The target is a lipocalin-like domain-containing protein from Roseivirga, possibly a single domain of it: MKKSIYLLLLISFASCRNTDHLSPLDLVGTWQNTALNVDINSVNDTDSMSTLVVAPGEWEKVLSIKPIKTTYWTDGTFASVYIGLDGKELGREKGKWSISNDSLILVSNNYRNAYRVTFSKDQARFVSLLDWDQDGSRDDLYDGWQKKVN

The starting design is a minibinder of 91 residues: MSKKLPDDFGYVLEEVDGKLKLNVFLFNGQGPIVVKLEEDDDDFYPSLNYPLSDKAKEKILEAAAEVLSEKVKKDERIIIGDKVKKVKPKK

This is the structural model for those sequences.
């Protein structure tokens, strides 16, 4: 009798928690960058396979800035804080976030970006196609990792 | 040390061995677009170099020129890909 009860509970728990969908509950909180890969495609000026790589632990070395601290609130707002290596605040961004068709939409005064976000433990992966060469094609692959900050 | 710069723009300016280095950050919510400019003779060149949109290049050039005009001692140029911006010392 007890063996059957434990088995049922384990099966039920696993079945109920298998989602790949973006949930506001997983996003809300404060996050910091850990790694970044941007595949930059160019038709005319450079090799179409140009890549910016920031490996784990190399953010400050490569980008000469502290990992960006971004907070998502339950009211659909967010803010990002940019801090220089000397600890001085360089600037802030504010905007609104929403989830549409399983994508995270970030809208600020200066951009509107859509990300596919996947969560694993205290980490999140943000994937988006961007138009960096202004040819109207979103073919530059942004692939960034962030960790949740207590 | 904010000037007449866009609100999505940050920078760190330093002098090393008599040469200026300007790191420019364009805030984009998920990690900045970064351009590192280093002085070589009468020109500033990027040392972290990857393709940028024309709008991003123009925004960076305009803002970088404003920052550098306060510090340069001679006429210089900022060169990012195929874009060039002149910088003159302020009086």
């Amino acid at each position: 009798m007890k063996k059957s009860i434990y088995l049922l509970l384990l099966i039920s728990f696993a079945s109920c928690r298998n989602t790949d969908h973006l949930s506001p509950l997983d996003l809300v909180g404060t996050w910091q960058n850990t790694a970044l890969n941007v595949d930059i495609n160019s038709v005319n000026d450079t090799d179409s396979m140009s890549t910016l790589v920031v490996a784990p632990g190399e953010w400050e070395k490569v980008l000469s800035i502290k990992p960006i601290k971004t907070t998502y609130w339950t009211d659909g707002t967010f803010a990002s804080v940019y801090i220089g290596l000397d600890g001085k605040e360089l600037g802030r961004e504010k905007g609104k976030w929403s989830i549409s068709n399983d994508s995270l939409i970030l809208v600020s005064n200066n951009y509107r970006n859509a990300y596919r976000v996947t969560f694993s433990k205290d980490q999140a992966r943000f994937v988006s196609l961007l138009d960096w060469d202004q040819d109207g094609s979103r073919d530059d692959l942004y692939d960034g990792w962030q960790k949740k900050v207590n | 040390m904010s000037k007449k710069l866009p609100d999505d723009f940050g920078y760190v300016l330093e002098e090393v061995d008599g040469k200026l280095k300007l790191n420019v950050f364009l805030f984009n919510g998920q990690g900045p677009i970064v351009v590192k400019l280093e002085e070589d003779d009468d020109d500033f060149y990027p040392s972290l170099n990857y393709p940028l949109s024309d709008k991003a290049k123009e925004k960076i050039l305009e803002a970088a020129a404003e920052v550098l005009s306060e510090k340069v001692k001679k006429d210089e140029r900022i060169i990012i890909g195929d874009k060039v911006k002149k910088v003159k010392p302020k009086k």

At the site, binder Phe25 and Phe27, on strand 2, share target Leu90, with Phe27 also meeting target Tyr82. In the following loop, binder Gln30 hydrogen-bonds to target Tyr72 and Gln146. Strand 3 sets binder Pro32 against target Ile65, Ile68 and Tyr82, and binder Ile33 and Val34 against target Trp132 and Leu63, respectively. A later binder loop lays Tyr50 and Pro51 over target Ile40.

All structures and changes in binding described here are computed, not measured. Each step edits the reference, the best design so far, which is initially the starting design.

## Step 1: Two phenylalanines on strand 2

F25R+F27W is predicted to weaken binding greatly, and the reference stands. The original rings cover target Ile65, Tyr82 and Leu90. The variant cannot be placed reliably, so its contacts are unknown. A charge and a bulkier ring may suit this largely nonpolar patch poorly.

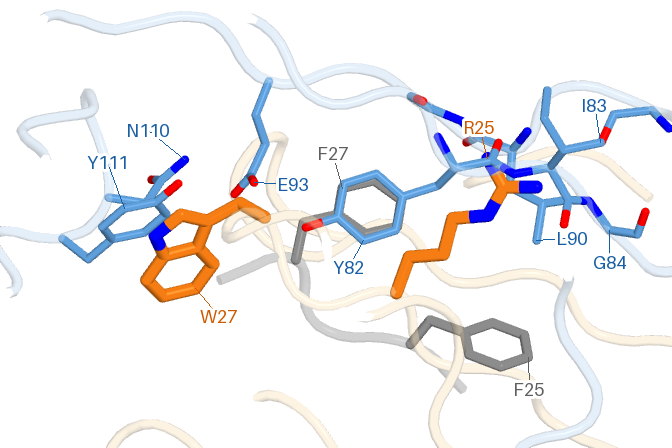
F25R+F27W laid onto the earlier pose near target Tyr82, Leu90 and Glu93, with old side chains gray, new ones orange and target residues blue. Each close-up shows one of several predicted models, with close polar atoms joined by dashes; some don't hold up in repeat predictions, and the text doesn't count them.

## Step 2: Gly31 and Tyr50

G31H+Y50I comes out behind in the prediction and is dropped. In the binder's loop, His31 gains packing against target Trp132 and Tyr142, but its neighbour Gln30 loses a backbone hydrogen bond to the latter. Binder Ile50 gives up the tyrosine's contacts with target Ile40 and Leu52. Either loss could outweigh the gain.

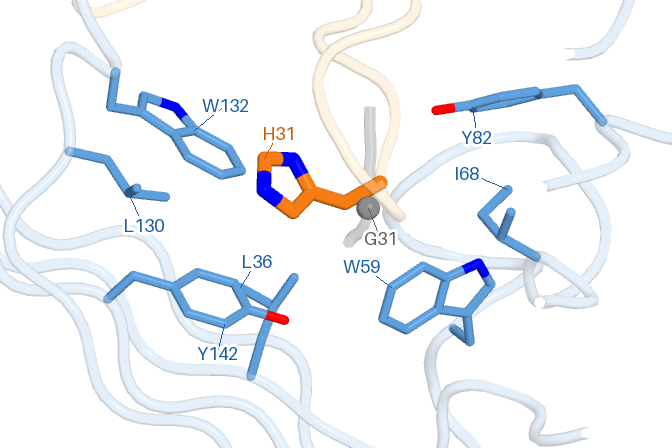
G31H with target Trp59, Ile68, Trp132 and Tyr142.

## Step 3: Valines at 27 and 33

F27V+I33V is predicted to be strongly deleterious and is not kept. Binder Val27 still reaches target Tyr82 and Glu93 but misses Leu90 and Gly91, while binder Val33 has no lasting hold on target Trp132. Both strand positions lose nonpolar surface, which probably leaves the interface underpacked.

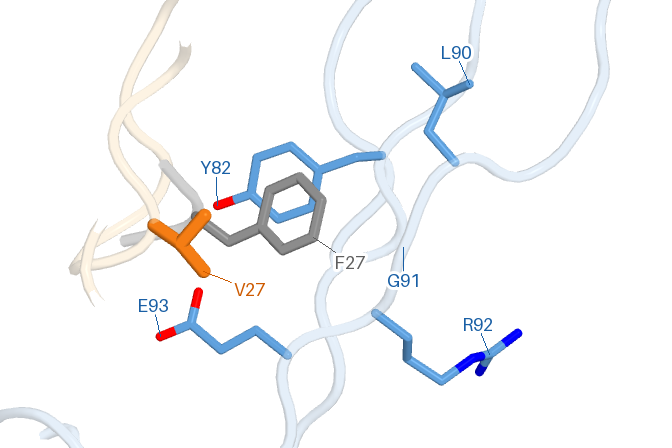
F27V beside target Tyr82, Leu90, Gly91 and Glu93.

## Step 4: Gln30 and Lys36

With Q30K+K36E, the design is expected to be a much weaker binder, so the reference holds. No dependable pose emerges. In the reference, binder Gln30 bonds to target Tyr72 and Gln146, and binder Lys36 to target Ser64 and the Val62 backbone. Lysine may be costly to bury at 30, and glutamate at 36 cannot replace a hydrogen-bond donor.

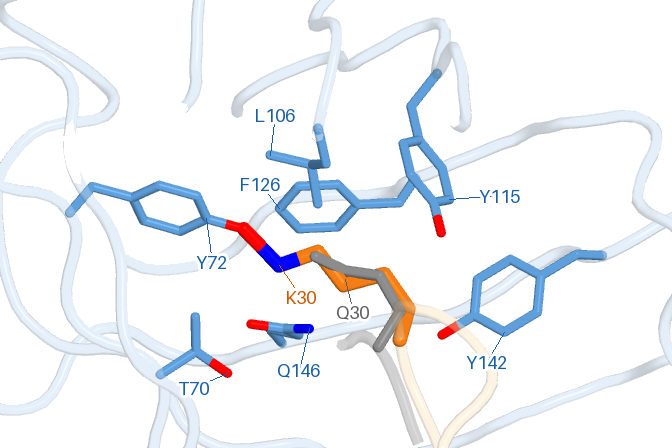
Q30K with target Tyr72, Tyr115, Tyr142 and Gln146.

## Step 5: Asp7 and Phe25

D7L+F25E is predicted to impair binding and is set aside. Binder Leu7 loses the aspartate's hydrogen bond to target Asn110. Binder Glu25 only grazes target Tyr82, abandoning Ser64, Ile65 and Leu90. The pose shifts, bringing binder Glu14 near the like charge of target Asp86. As in step 1, a charge seems a poor substitute for the ring at 25.

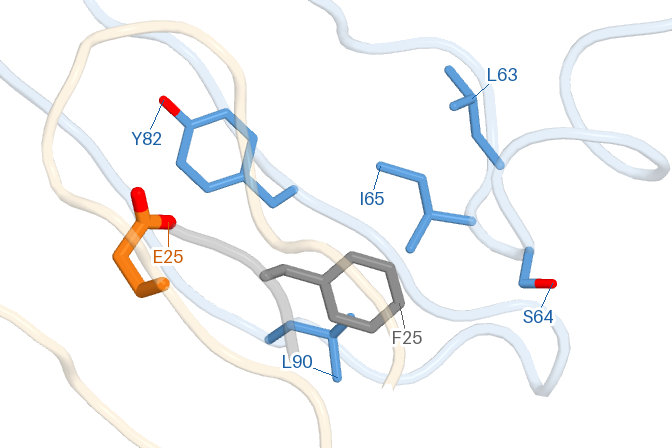
F25E near target Ser64, Ile65, Tyr82 and Leu90.

## Step 6: Asn23 and Pro32

N23V+P32A falls far behind in the prediction and is discarded. Binder position 23, on strand 2, has little contact before or after. Binder Ala32 keeps target Tyr82 but loses Ile65 and Ile68, so reduced hydrophobic packing is the likelier cause, although the edits are not separated.

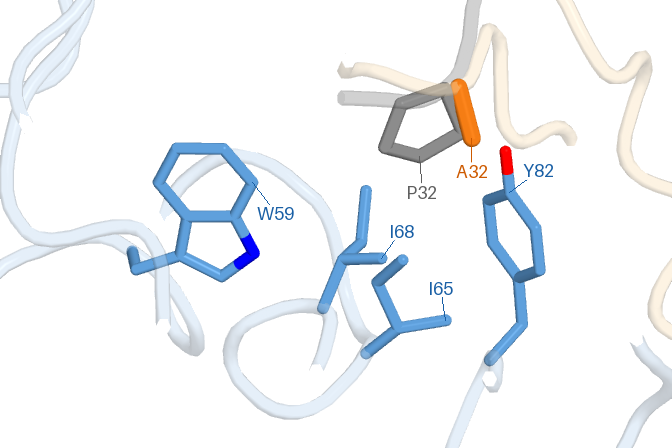
P32A facing target Trp59, Ile65, Ile68 and Tyr82.

## Step 7: Pro51 and Ala56

P51K+A56V is predicted to strengthen binding, and the variant becomes the reference. In its loop, binder Lys51 trades target Ile40 for Val43 and adds hydrogen bonds to target Ser48 and Ser50, the latter through its own backbone. On helix 1, binder Val56 reaches target Asp133 and Gln134, where alanine makes no regular contact. Binder Asn28 also gains bonds to target Gln134 and the Trp132 backbone. The broader interface plausibly explains the gain, which belongs to the pair.

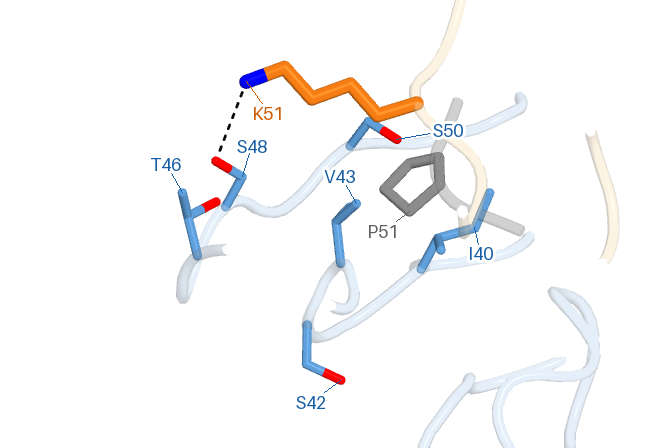
P51K with target Ile40, Val43, Ser48 and Ser50.

## Step 8: Ile33 and Val56

I33H+V56L is predicted to be deleterious and is not carried forward. Binder His33 retains packing on target Trp132 and adds a bond to its backbone, while binder Leu56 meets the same partners as valine. However, binder Asn28 loses both recently gained bonds, suggesting that the new side chains disturb this shared patch.

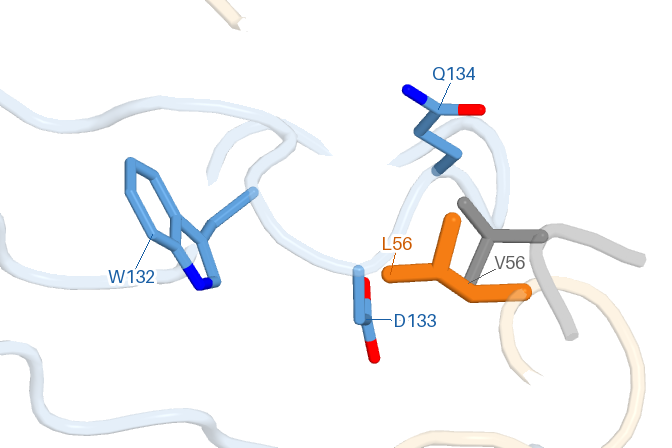
V56L beside target Trp132, Asp133 and Gln134.

## Step 9: Gly29 and Val34

The prediction puts G29W+V34N behind the reference, which stays. Where the loop glycine makes only light contact, binder Trp29 lies against target Phe78, Leu106, Tyr111, Tyr115 and Phe126. Binder Asn34 keeps target Leu63 and bonds to its backbone. Binder Asp7 and Asn28 each lose a hydrogen bond, but with so much gained, the contacts do not clearly explain the result.

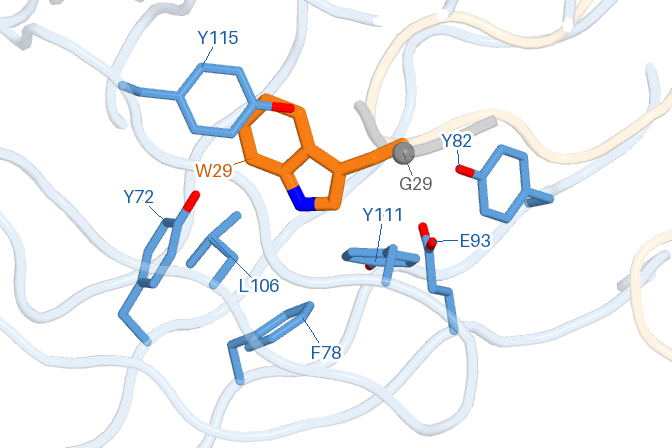
G29W among target Phe78, Leu106, Tyr111 and Tyr115.

## Step 10: Lysines at 29 and 54

G29K+D54K is expected to give a weaker binder and is dropped. Binder Lys29 reaches target Trp132 and the Asp131 backbone, while binder Asn28 loses its hold on that tryptophan, perhaps through competition. On helix 1, binder Lys54 escapes the like charge of target Asp45 but forfeits the aspartate's hydrogen bonds to target Asn44.

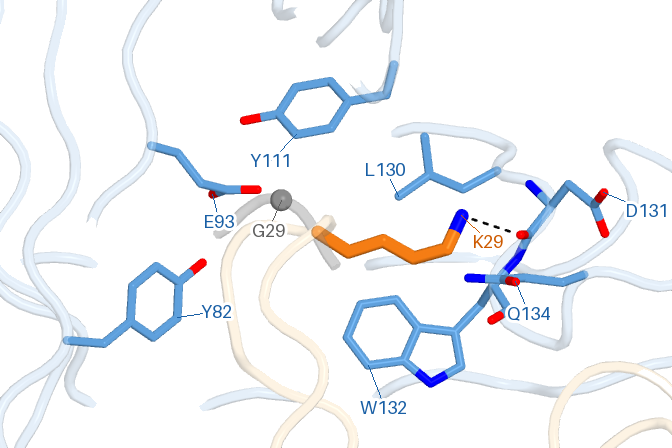
G29K near target Glu93, Asp131, Trp132 and Gln134.

## Step 11: Tyr11 and Gln30

Y11W+Q30M is predicted to impair binding severely, leaving the reference unchanged. Either ring at binder position 11, on strand 1, merely brushes target Leu90. Binder Met30 packs among target Leu106, Tyr115 and Phe126 but lacks the glutamine's bonds to target Tyr72 and Gln146. Nonpolar filling apparently cannot make up for leaving these polar groups without their partner.

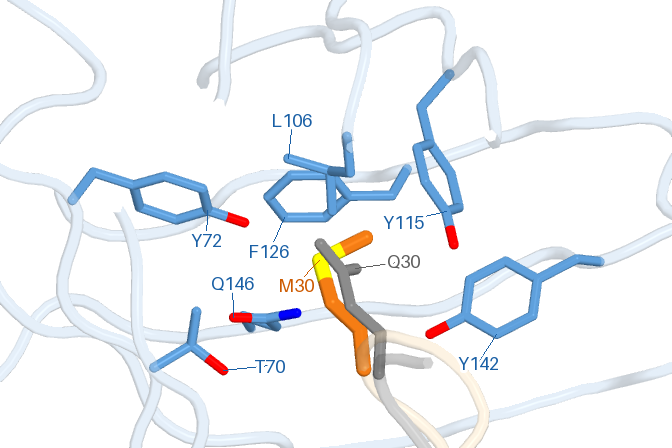
Q30M with target Tyr72, Leu106, Phe126 and Gln146.

## Step 12: Gly31 and Lys51

G31I+K51P comes out far behind in the prediction and is not kept. Restoring binder Pro51 preserves packing but removes the bonds to target Ser48 and Ser50. Binder Ile31 presses on target Trp132 and Tyr142, while binder Asn28 and Gln30 lose contacts with those same residues. As in step 2, a side chain at 31 may displace its neighbours.

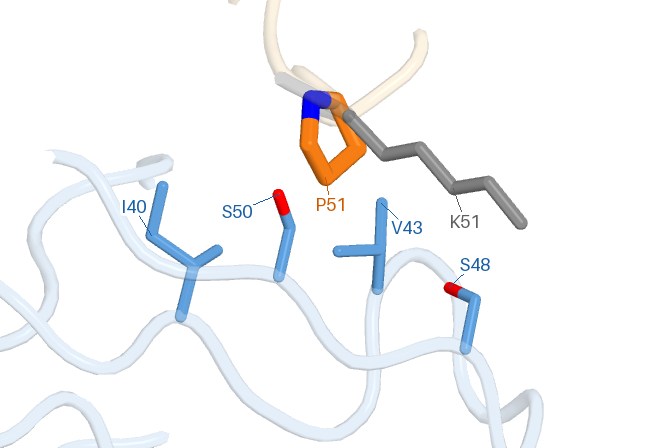
K51P with target Ile40, Val43, Ser48 and Ser50.

## Step 13: Asn28 and Pro32

N28Q+P32L is predicted to improve binding, and both edits enter the reference. Binder Gln28 preserves the asparagine's contacts with target Trp132 and Gln134. Binder Leu32 keeps target Ile68 and Tyr82 and extends to Leu63 and Ile65. Elsewhere, binder Tyr50 gains a bond to target Trp132, while binder Phe27 and Lys51 lose some packing. Better filling of the hydrophobic patch is a reasonable explanation, though neither edit is tested alone.

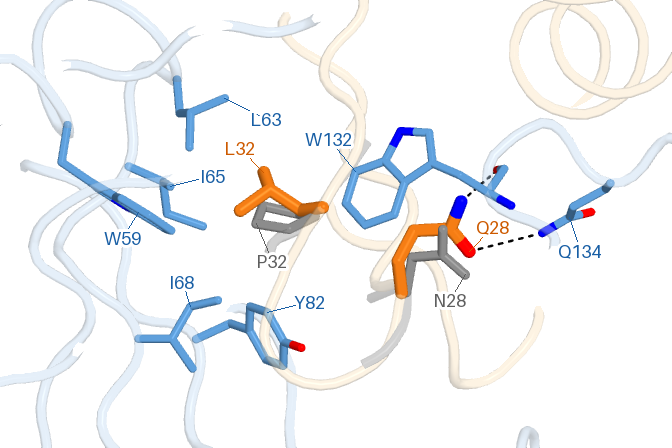
N28Q+P32L with target Leu63, Ile65, Ile68, Tyr82, Trp132 and Gln134.

## Step 14: Gly31 and Val34

G31N+V34P is predicted to be highly deleterious and is discarded. Binder Asn31 adds hydrogen bonds to target Tyr115 and Tyr142, but binder Pro34 leaves target Leu63 for Trp132, and binder Phe25 lifts off target Ser64 and Leu90. Proline lacks a backbone NH and may distort strand 3; losing the glycine may also strain the loop.

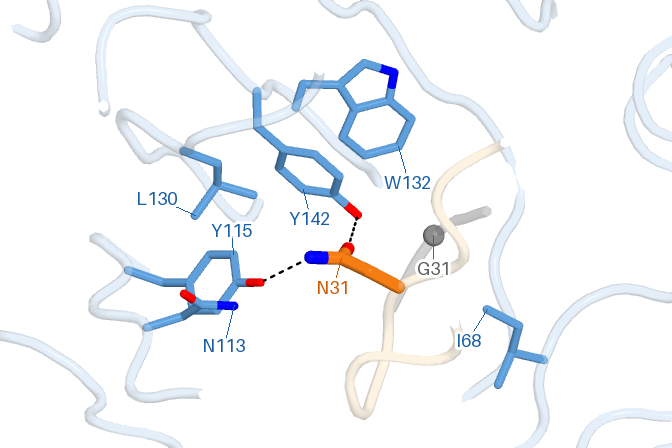
G31N near target Tyr115, Trp132 and Tyr142.

## Step 15: Ile33 and Asp54

I33K+D54E is predicted to weaken binding, so the reference holds. Binder Lys33 stays on target Trp132 and bonds to its backbone while binder Gln28 loses that bond, echoing step 8. Binder Glu54 scarcely reaches target Asn44, the aspartate's partner, suggesting that length matters here even when charge is conserved.

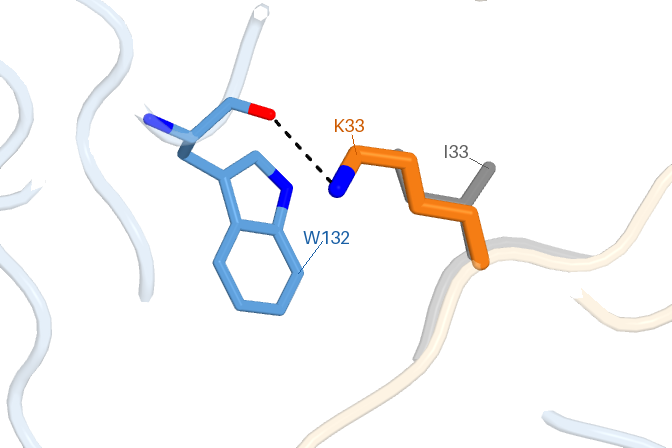
I33K beside target Trp132.

## Step 16: Val12 and Leu32

V12L+L32Y is expected to yield a far weaker binder and is set aside. On strand 1, binder Leu12 loses the valine's contact with target Leu90. Binder Tyr32 keeps the leucine's partners and bonds to target Trp59, but binder Gln30 and Gly31 lose their backbone bonds to target Tyr82. The larger ring may push the loop out of position.

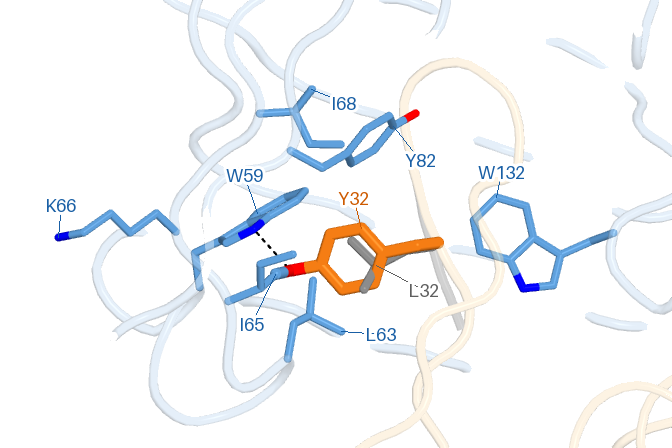
L32Y among target Trp59, Leu63, Ile65, Ile68 and Tyr82.

## The final design

The best design is that of step 13, carrying N28Q+P32L+P51K+A56V. It is predicted to bind far better than the start, with a confidently modelled interface.

Its sequence is: MSKKLPDDFGYVLEEVDGKLKLNVFLFQGQGLIVVKLEEDDDDFYPSLNYKLSDKVKEKILEAAAEVLSEKVKKDERIIIGDKVKKVKPKK

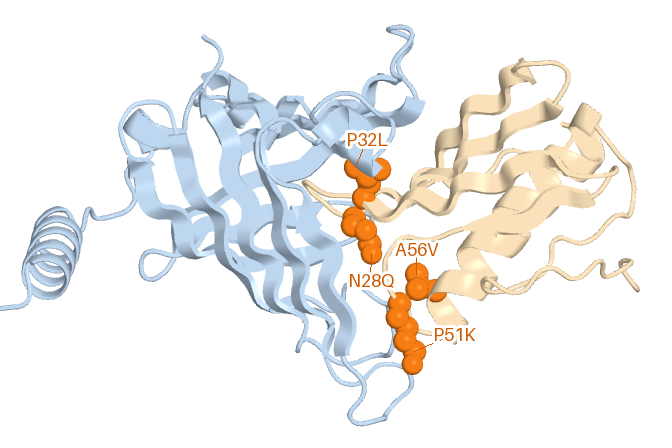
The final complex, with the target pale blue, the binder pale orange and side chains that differ from the start as orange spheres.

## What the target asks of a binder

Because all edits come in pairs, preferences at single positions are inferences. The predictions favor nonpolar side chains on the binder's strands: Val12, Phe25 and Phe27 around target Leu90, isoleucine at 33 against target Trp132, and valine at 34 against target Leu63. At binder position 32, leucine appears to fill the hydrophobic patch, where alanine seems too small and tyrosine too large.

In the binder's central loop, they favor an amide at 28 for target Trp132 and Gln134, glutamine at 30 for target Tyr72 and Gln146, and glycines at 29 and 31. Farther along the binder, the hydrogen-bond donors Lys36 and Lys51, the aromatic Tyr50, the short Asp54 and the compact Val56 extend the interface.

The predictions disfavor charges at binder positions 25 and 30, smaller side chains at 27 and 33, proline at 34, and side chains in place of those two glycines. Several such edits add contacts of their own, yet the designs are predicted to fare better when the loop's existing hydrogen bonds are preserved.